The starting design was a nanobody of 121 residues, set against a DUF433 domain-containing protein from Protofrankia. Binding changes were judged by computation, so every structure and outcome here is a prediction, not a laboratory measurement.

Target sequence: MRFTRITVNPAQMGGVPCPRGLRIPVATVVGTIADRMAVGEITSELPELTAEDVREALLFAAEAVREQQLPLLAGA

Starting nanobody: QVQLVESGGGLVQAGGSLRLSCAASGFTGGVLRWAWYRQAPGKEREWVAAIRSSDGSTRYADSVKGRFTISRDNAKNTVYLQMNSLKPEDTAVYYCNVLLRDSDGYVGKYWGQGTQVTVSA

Modelled complex:
């Protein structure tokens, strides 16, 4: 899966993933959803984000969790 | 480092009132959104109320609408929750939550440690 909107810059926030080089970590975006903010509320409070940014941040987080589990399935 | 300090919790009789406060510090920049959540023993944490810092617009959970009022003081970086007509089912730990943007433009979400509210029959 490719995430064309998520960026990682070691000089920015220690390299945490952020949408399109924005100063809004993917973890912050996921946290707003977990705290039951509607997407429209999120983009109203953070107008530089789009609904597509929110969607891609969620997909990125889901893939990151899935990748962490795959090495454990190899058995050792 | 960002700190949220909640206060104003306590024991109160049903029908009574309490006012909670939460002060944010340890950052430069400003708060974008304040919210209160609560968690009763054995239950999920639930959203209670939110206020947008810029224009003061508010939203409330149905269970508290008409009884609770959220407000903020931008100069003090403080949010308040006025809780009136309290019921035993309002008994919970109340948590302050903030969405803020620091002076470098970075956005974060932060939680307070909670303050206990106990409403006796």
């Amino acid at each position: 899966m490719r995430f064309t909107r998520i960026t990682v810059n070691p000089a920015q926030m220690g390299g945490v993933p952020c949408p399109r080089g924005l100063r809004i970590p993917v973890a912050t975006v996921v946290g707003t959803i977990a705290d039951r903010m509607a997407v429209g509320e999120i983009t109203s409070e953070l107008p530089e984000l789009t609904a597509e940014d929110v969607r891609e941040a969620l997909l990125f987080a889901a893939e990151a969790v899935r990748e962490q589990q795959l090495p454990l399935l190899a058995g050792a | 480092q960002v700190q949220l300090v909640e206060s104003g919790g306590g024991l109160v009789q049903a029908g009574g009132s309490l006012r909670l406060s939460c002060a944010a510090s340890g950052f430069t920049g400003g708060v974008l959104r304040w919210a209160w959540y609560r968690q009763a023993p054995g239950k999920e944490r639930e959203w209670v109320a939110a206020i947008r810092s810029s224009d003061g617009s508010t939203r409330y959970a149905d269970s508290v609408k008409g009884r609770f009022t959220i407000s903020r003081d931008n100069a003090k970086n403080t949010v308040y929750l006025q809780m009136n007509s309290l019921k035993p089912e309002d008994t919970a730990v109340y948590y302050c939550n903030v969405l803020l943007r620091d002076s470098d433009g970075y956005v974060g979400k932060y939680w307070g440690q909670g303050t206990q509210v106990t409403v006796s029959a």

Residues are numbered sequentially along each chain, not by an antibody scheme. The nanobody's CDR3 ran along the target, with Val107 pairing backbone to backbone with target Arg23. Nanobody arginines at 33, 52, 59 and 101 formed salt bridges with target Glu41, Glu45 and Glu48, while framework residues met target Asp35 and Arg36.

The first mutant carried G108L in CDR3, where the glycine had only grazed target Thr28. Under this mutation, the predicted interface became stronger, and G108L was kept. The leucine lightly touched target Met13, Pro25 and Thr28, and new hydrogen bonds joined nanobody Asn97 to target Asp35 and nanobody Tyr106 to target Gln12. Replacing a flexible glycine may have steadied the loop.

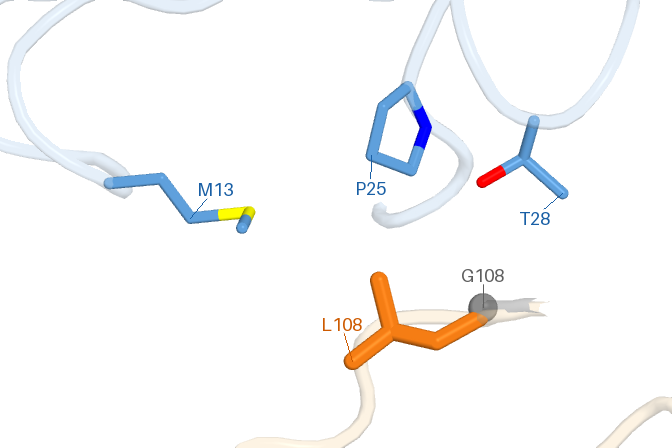
G108L is shown with the old residue in gray, the new one in orange, and target Met13, Pro25 and Thr28 in blue. Only one of the repeated predictions is pictured each time, with dashes for its possible hydrogen bonds; a bond that most other predictions lack is treated as absent in the text.

L99T changed a CDR3 leucine that rested against target Leu46. Binding dropped, per the model, and the leucine stayed. Threonine only brushed target Asp35, and salt bridges to target Glu41 and Arg36 disappeared elsewhere. The shorter, more polar side chain probably could not supply the same hydrophobic packing.

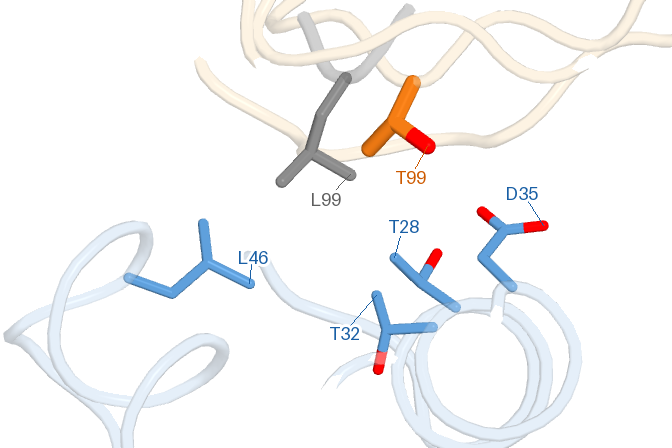
L99T is shown with target Thr28, Thr32, Asp35 and Leu46.

The next mutant combined S53H in CDR2 with D104N, Y106D and K109Y in CDR3. Ser53 had no lasting contact, and Asp104 made a backbone hydrogen bond to target Arg23. Tyr106 touched target Gln12, Met13, Arg23 and Pro25, while Lys109 lay on target Gly31 and Thr32 and paired with Asp35. This mutant was predicted to bind better and became the best design so far.

The pose shifted, bringing nanobody Leu32 onto target Glu45 and Leu46 and moving the salt bridge of nanobody Arg33 from Glu41 to Asp35. His53 stayed clear of the target, Asn104 kept the backbone bond, and Asp106 formed a salt bridge with target Arg23. Tyr109 lay along the target helix at Thr28, Gly31 and Asp35, hydrogen bonding to Asp35 and the backbone of Gly31 and Thr32. Both the charge pair and the ring were plausible contributors, but this mutant could not separate them.

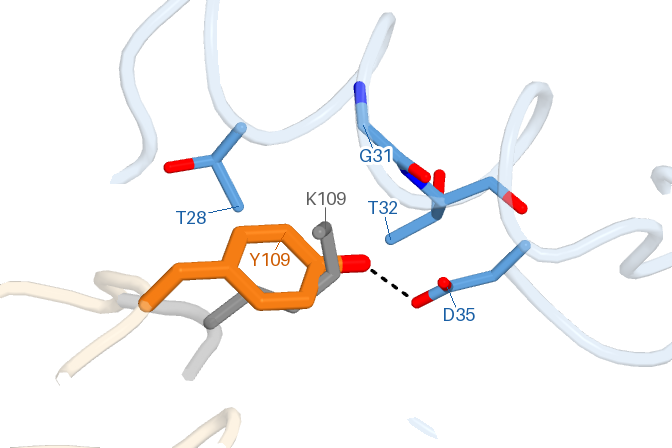
K109Y is shown with target Thr28, Gly31, Thr32 and Asp35.

L32Y and R33P in CDR1 came together with R52I in CDR2 and D106F. Leu32 had touched target Glu45 and Leu46, and the other three had formed salt bridges: Arg33 with target Asp35, Arg52 with Glu41 and Glu45, and Asp106 with Arg23. Following these mutations, predicted binding was far worse than for the best design so far. Phe106 lay against target Gln12, Met13 and Arg23, but all those salt bridges were gone. Their combined loss was a likely cause.

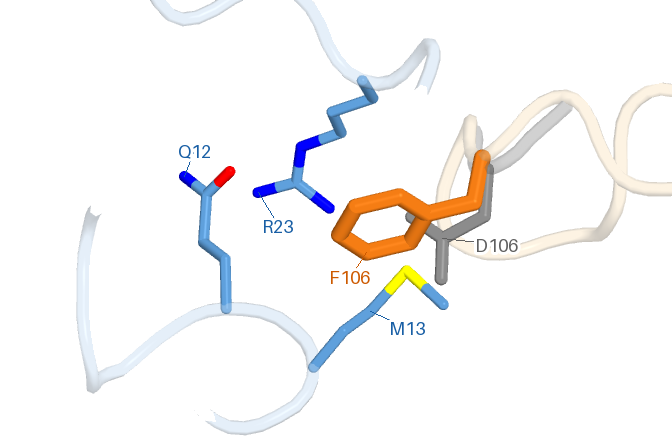
D106F is shown with target Gln12, Met13 and Arg23.

L99E replaced a leucine that now only skimmed target Thr28 and Thr32. By the model's reckoning, this mutant was a far weaker binder. It could not be placed reliably on the target. A carboxylate may have been costly in this spot near target Asp35.

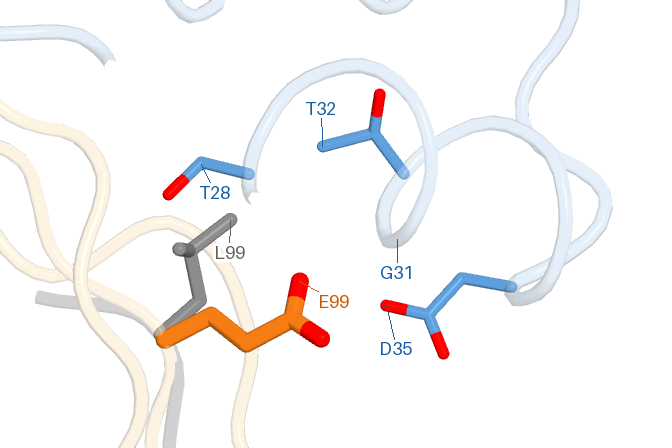
L99E, laid onto the earlier design's pose, is shown with target Thr28, Gly31, Thr32 and Asp35.

Another mutant joined R52N, L99V, D106S and L108I. Arg52 and Asp106 held their salt bridges, Leu99 lightly met the target helix, and Leu108 rested on target Pro25. Under these mutations, the predicted interface became much weaker. No dependable pose emerged, so lost charge pairs and reshaped hydrophobic side chains both remained possible explanations.

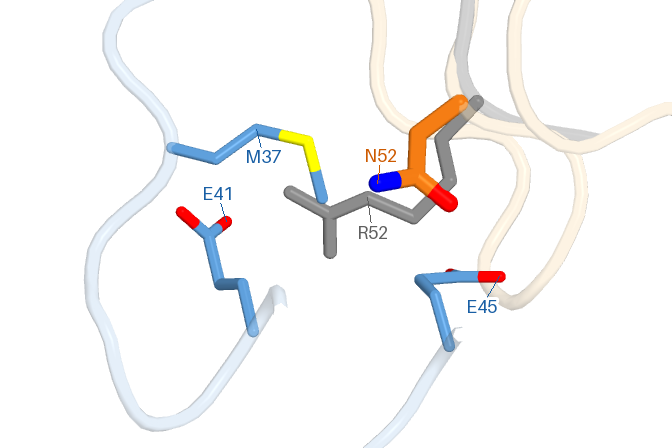
R52N, laid onto the earlier design's pose, is shown with target Met37, Glu41 and Glu45.

Y109D replaced the tyrosine lying along the target helix from Thr28 to Asp35. Binding fell steeply, per the model. Aspartate kept no stable contact with the target. It was probably too short to cover the helix, and its charge matched that of target Asp35.

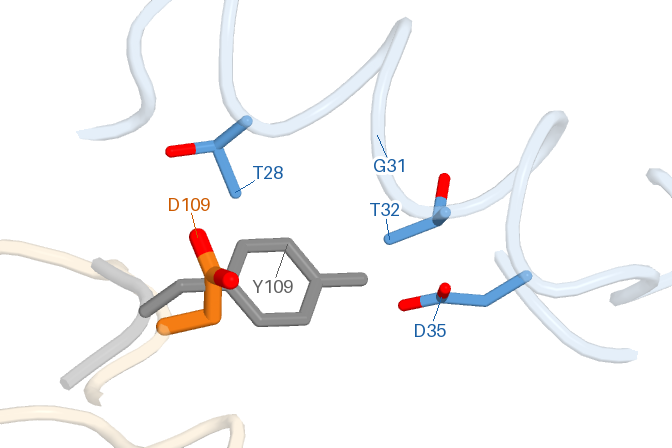
Y109D is shown with target Thr28, Gly31, Thr32 and Asp35.

R52Y, G105A, D106E and Y109W were tried together. Arg52 had paired with target Glu41 and Glu45, Gly105 had grazed target Arg23, Asp106 had paired with it, and Tyr109 had covered the helix. This mutant was predicted to bind worse. Glu106 preserved its salt bridge and Trp109 still covered the helix, though without the tyrosine's hydrogen bonds. Tyr52 gave up the charge pairs, and nanobody Asp55 came close to the like-charged target Glu45. Any of these differences could have contributed.

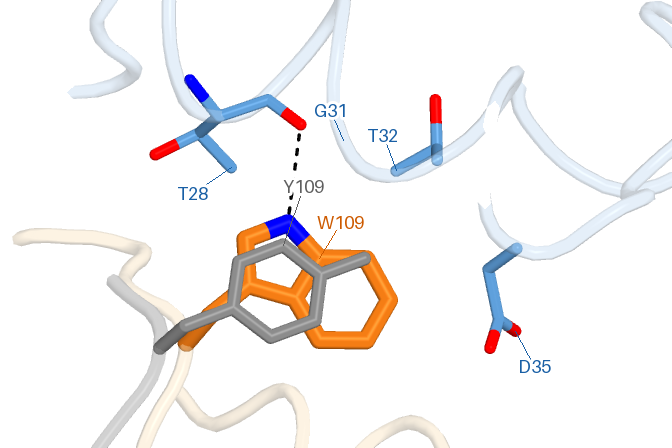
Y109W is shown with target Thr28, Gly31, Thr32 and Asp35.

G105F altered the CDR3 glycine that just reached target Arg23. Following this mutation, predicted binding matched that of the best design so far, which was retained. The phenylalanine also only grazed Arg23, suggesting that its ring found little to pack against.

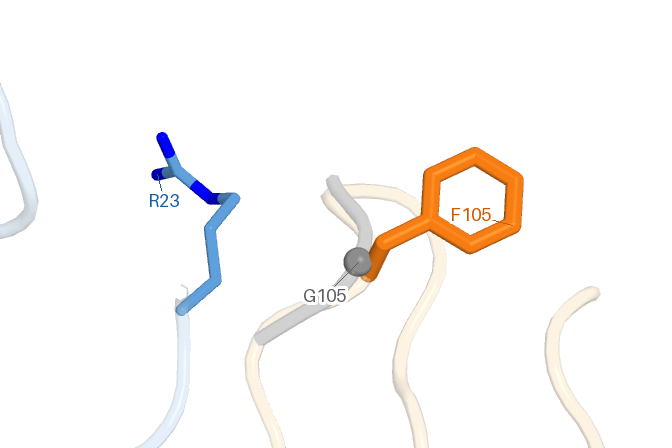
G105F is shown with target Arg23.

Y109K put the original lysine back in place of the tyrosine on target Thr28, Gly31 and Asp35. By the model's reckoning, this was a much weaker binder. Lysine touched Gly31 and regained its salt bridge with Asp35, but lost the hydrogen bonds to the helix backbone. In this design, a charge pair apparently could not replace the ring and its hydroxyl.

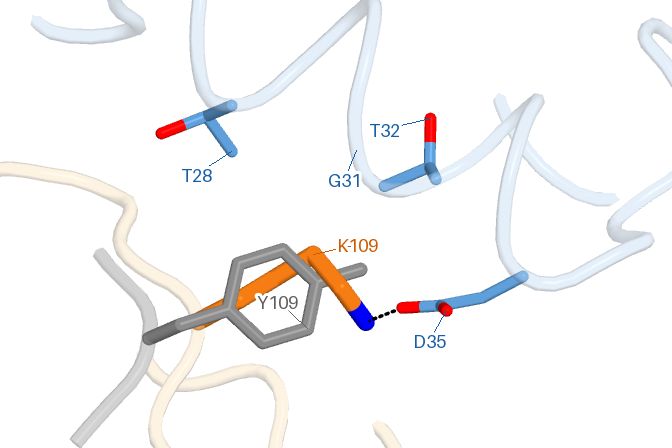
Y109K is shown with target Thr28, Gly31, Thr32 and Asp35.

L32Y was then tested alone, at the leucine touching target Glu45 and Leu46. The predicted interface became neither stronger nor weaker, and the mutation was not adopted. Tyrosine met the same two residues, so it was probably not the main problem in the earlier combination.

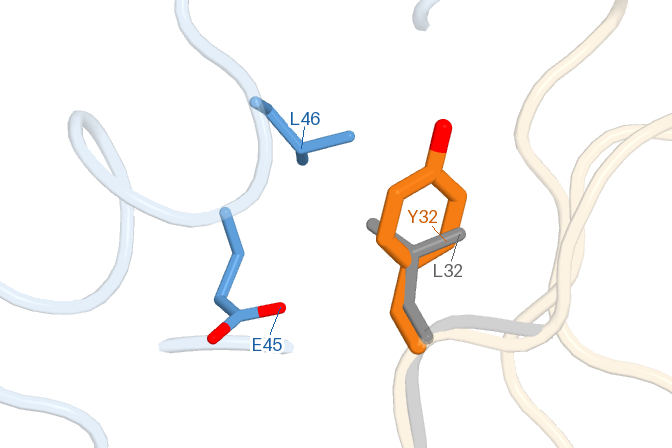
L32Y is shown with target Glu45 and Leu46.

Y109N exchanged the helix-covering tyrosine for a small, neutral amide. Binding dropped sharply, per the model. Asparagine made only glancing contact with target Thr28 and Asp35. With acidic, basic and neutral replacements all faring poorly, the common loss appeared to be tyrosine's broad surface and hydrogen bonds.

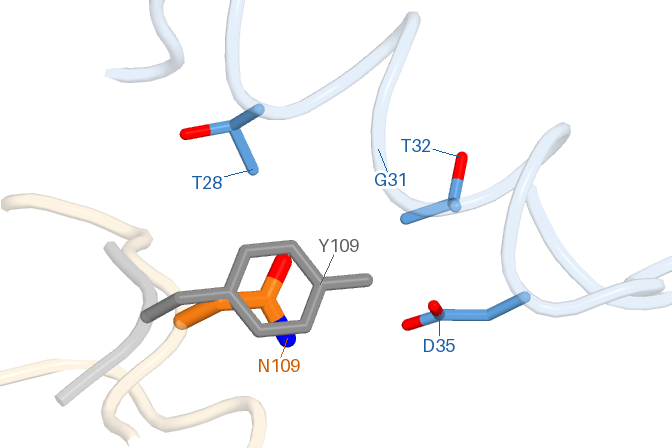
Y109N is shown with target Thr28, Gly31, Thr32 and Asp35.

L32M again changed the leucine beside target Glu45 and Leu46. This mutant was predicted to bind about the same, and leucine was retained. Methionine preserved both contacts, suggesting that the site accepted sizeable hydrophobic side chains of various shapes.

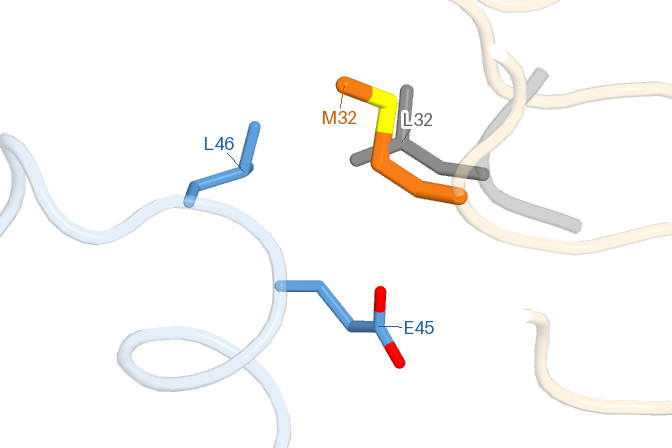
L32M is shown with target Glu45 and Leu46.

N104S replaced the asparagine whose backbone bonded to target Arg23. Following this mutation, the target was predicted to be bound as well as before, so the design stood unchanged. Serine kept the bond, as expected for a contact made through the main chain.

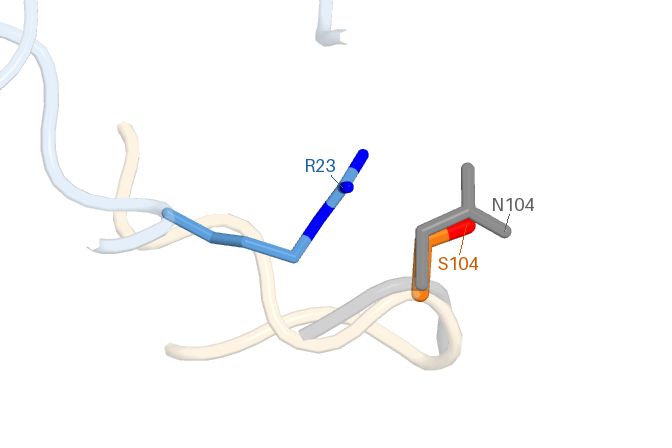
N104S is shown with target Arg23.

D55T in CDR2 was combined with three reversions, N104D, D106Y and L108G. Asp55 had no persistent contact, Asn104 and Asp106 engaged target Arg23, and Leu108 sat on target Pro25. By the model's reckoning, this mutant was far weaker than the best design so far. The backbone bond at 104 survived, but Tyr106 lacked the salt bridge and Gly108 left Pro25 uncovered. Those losses were plausible causes, though neither was isolated here.

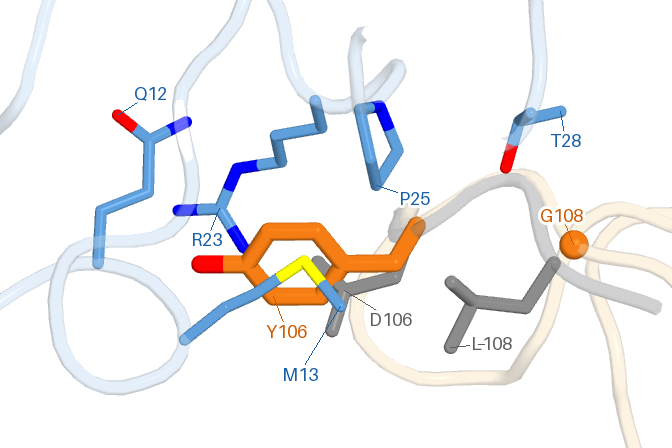
D106Y and L108G are shown with target Gln12, Met13, Arg23, Pro25 and Thr28.

D55T was also tried alone, replacing the aspartate that made no regular contact with the target. Under this mutation, the predicted interface became stronger, and D55T was kept. Threonine stayed off the target too, so its own contacts did not explain the gain. Nearby, nanobody Arg52 traded its packing on target Glu41 for contact with Met37 and a hydrogen bond to the Asp35 backbone. Removing a negative charge near an acidic surface may have helped.

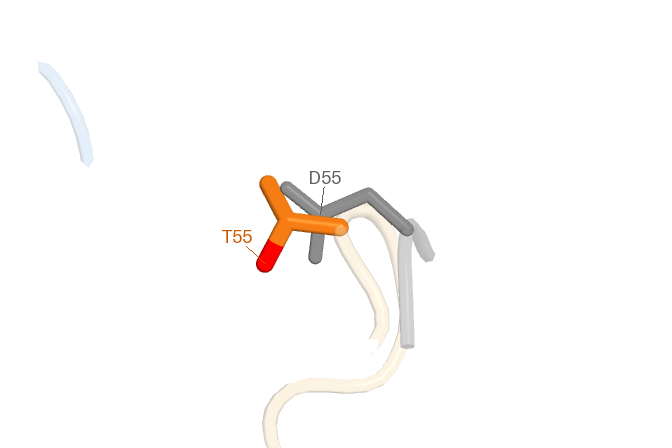
D55T is shown with no target residue close enough to be drawn.

The best design overall carried S53H, D55T, D104N, Y106D, G108L and K109Y. It had a confidently modelled interface and was predicted to bind far better than the start.

Final nanobody: QVQLVESGGGLVQAGGSLRLSCAASGFTGGVLRWAWYRQAPGKEREWVAAIRHSTGSTRYADSVKGRFTISRDNAKNTVYLQMNSLKPEDTAVYYCNVLLRDSNGDVLYYWGQGTQVTVSA

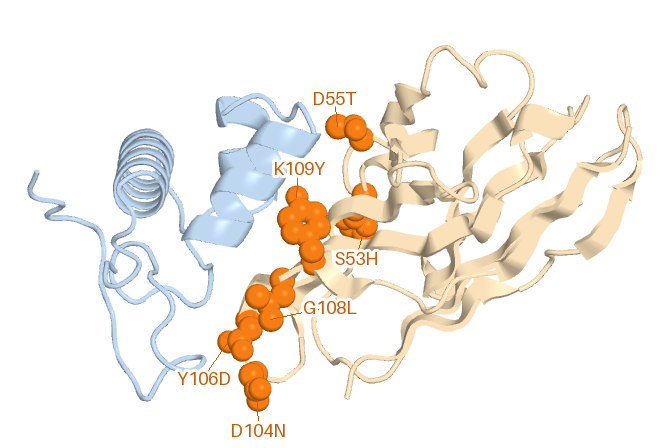
The final complex is shown with the target in pale blue, the nanobody in pale orange, and side chains that differ from the start as orange spheres.

For this target, the predictions favor a CDR3 that pairs its backbone with target Arg23 through Val107 and lays Tyr109 along the helix from Thr28 to Asp35. They favor leucine at nanobody positions 99 and 108, the latter over target Pro25. They also appear to favor an acid at 106 facing target Arg23, and arginines at 33 and 52 facing target Asp35 and Glu41, although these were changed only in combinations. Nanobody position 55 did better with neutral threonine than with aspartate, while 32, 104 and 105 tolerated the single substitutions tried. The changes to avoid are small or charged residues at 109, polar or acidic ones at 99, and the removal of several salt bridges at once.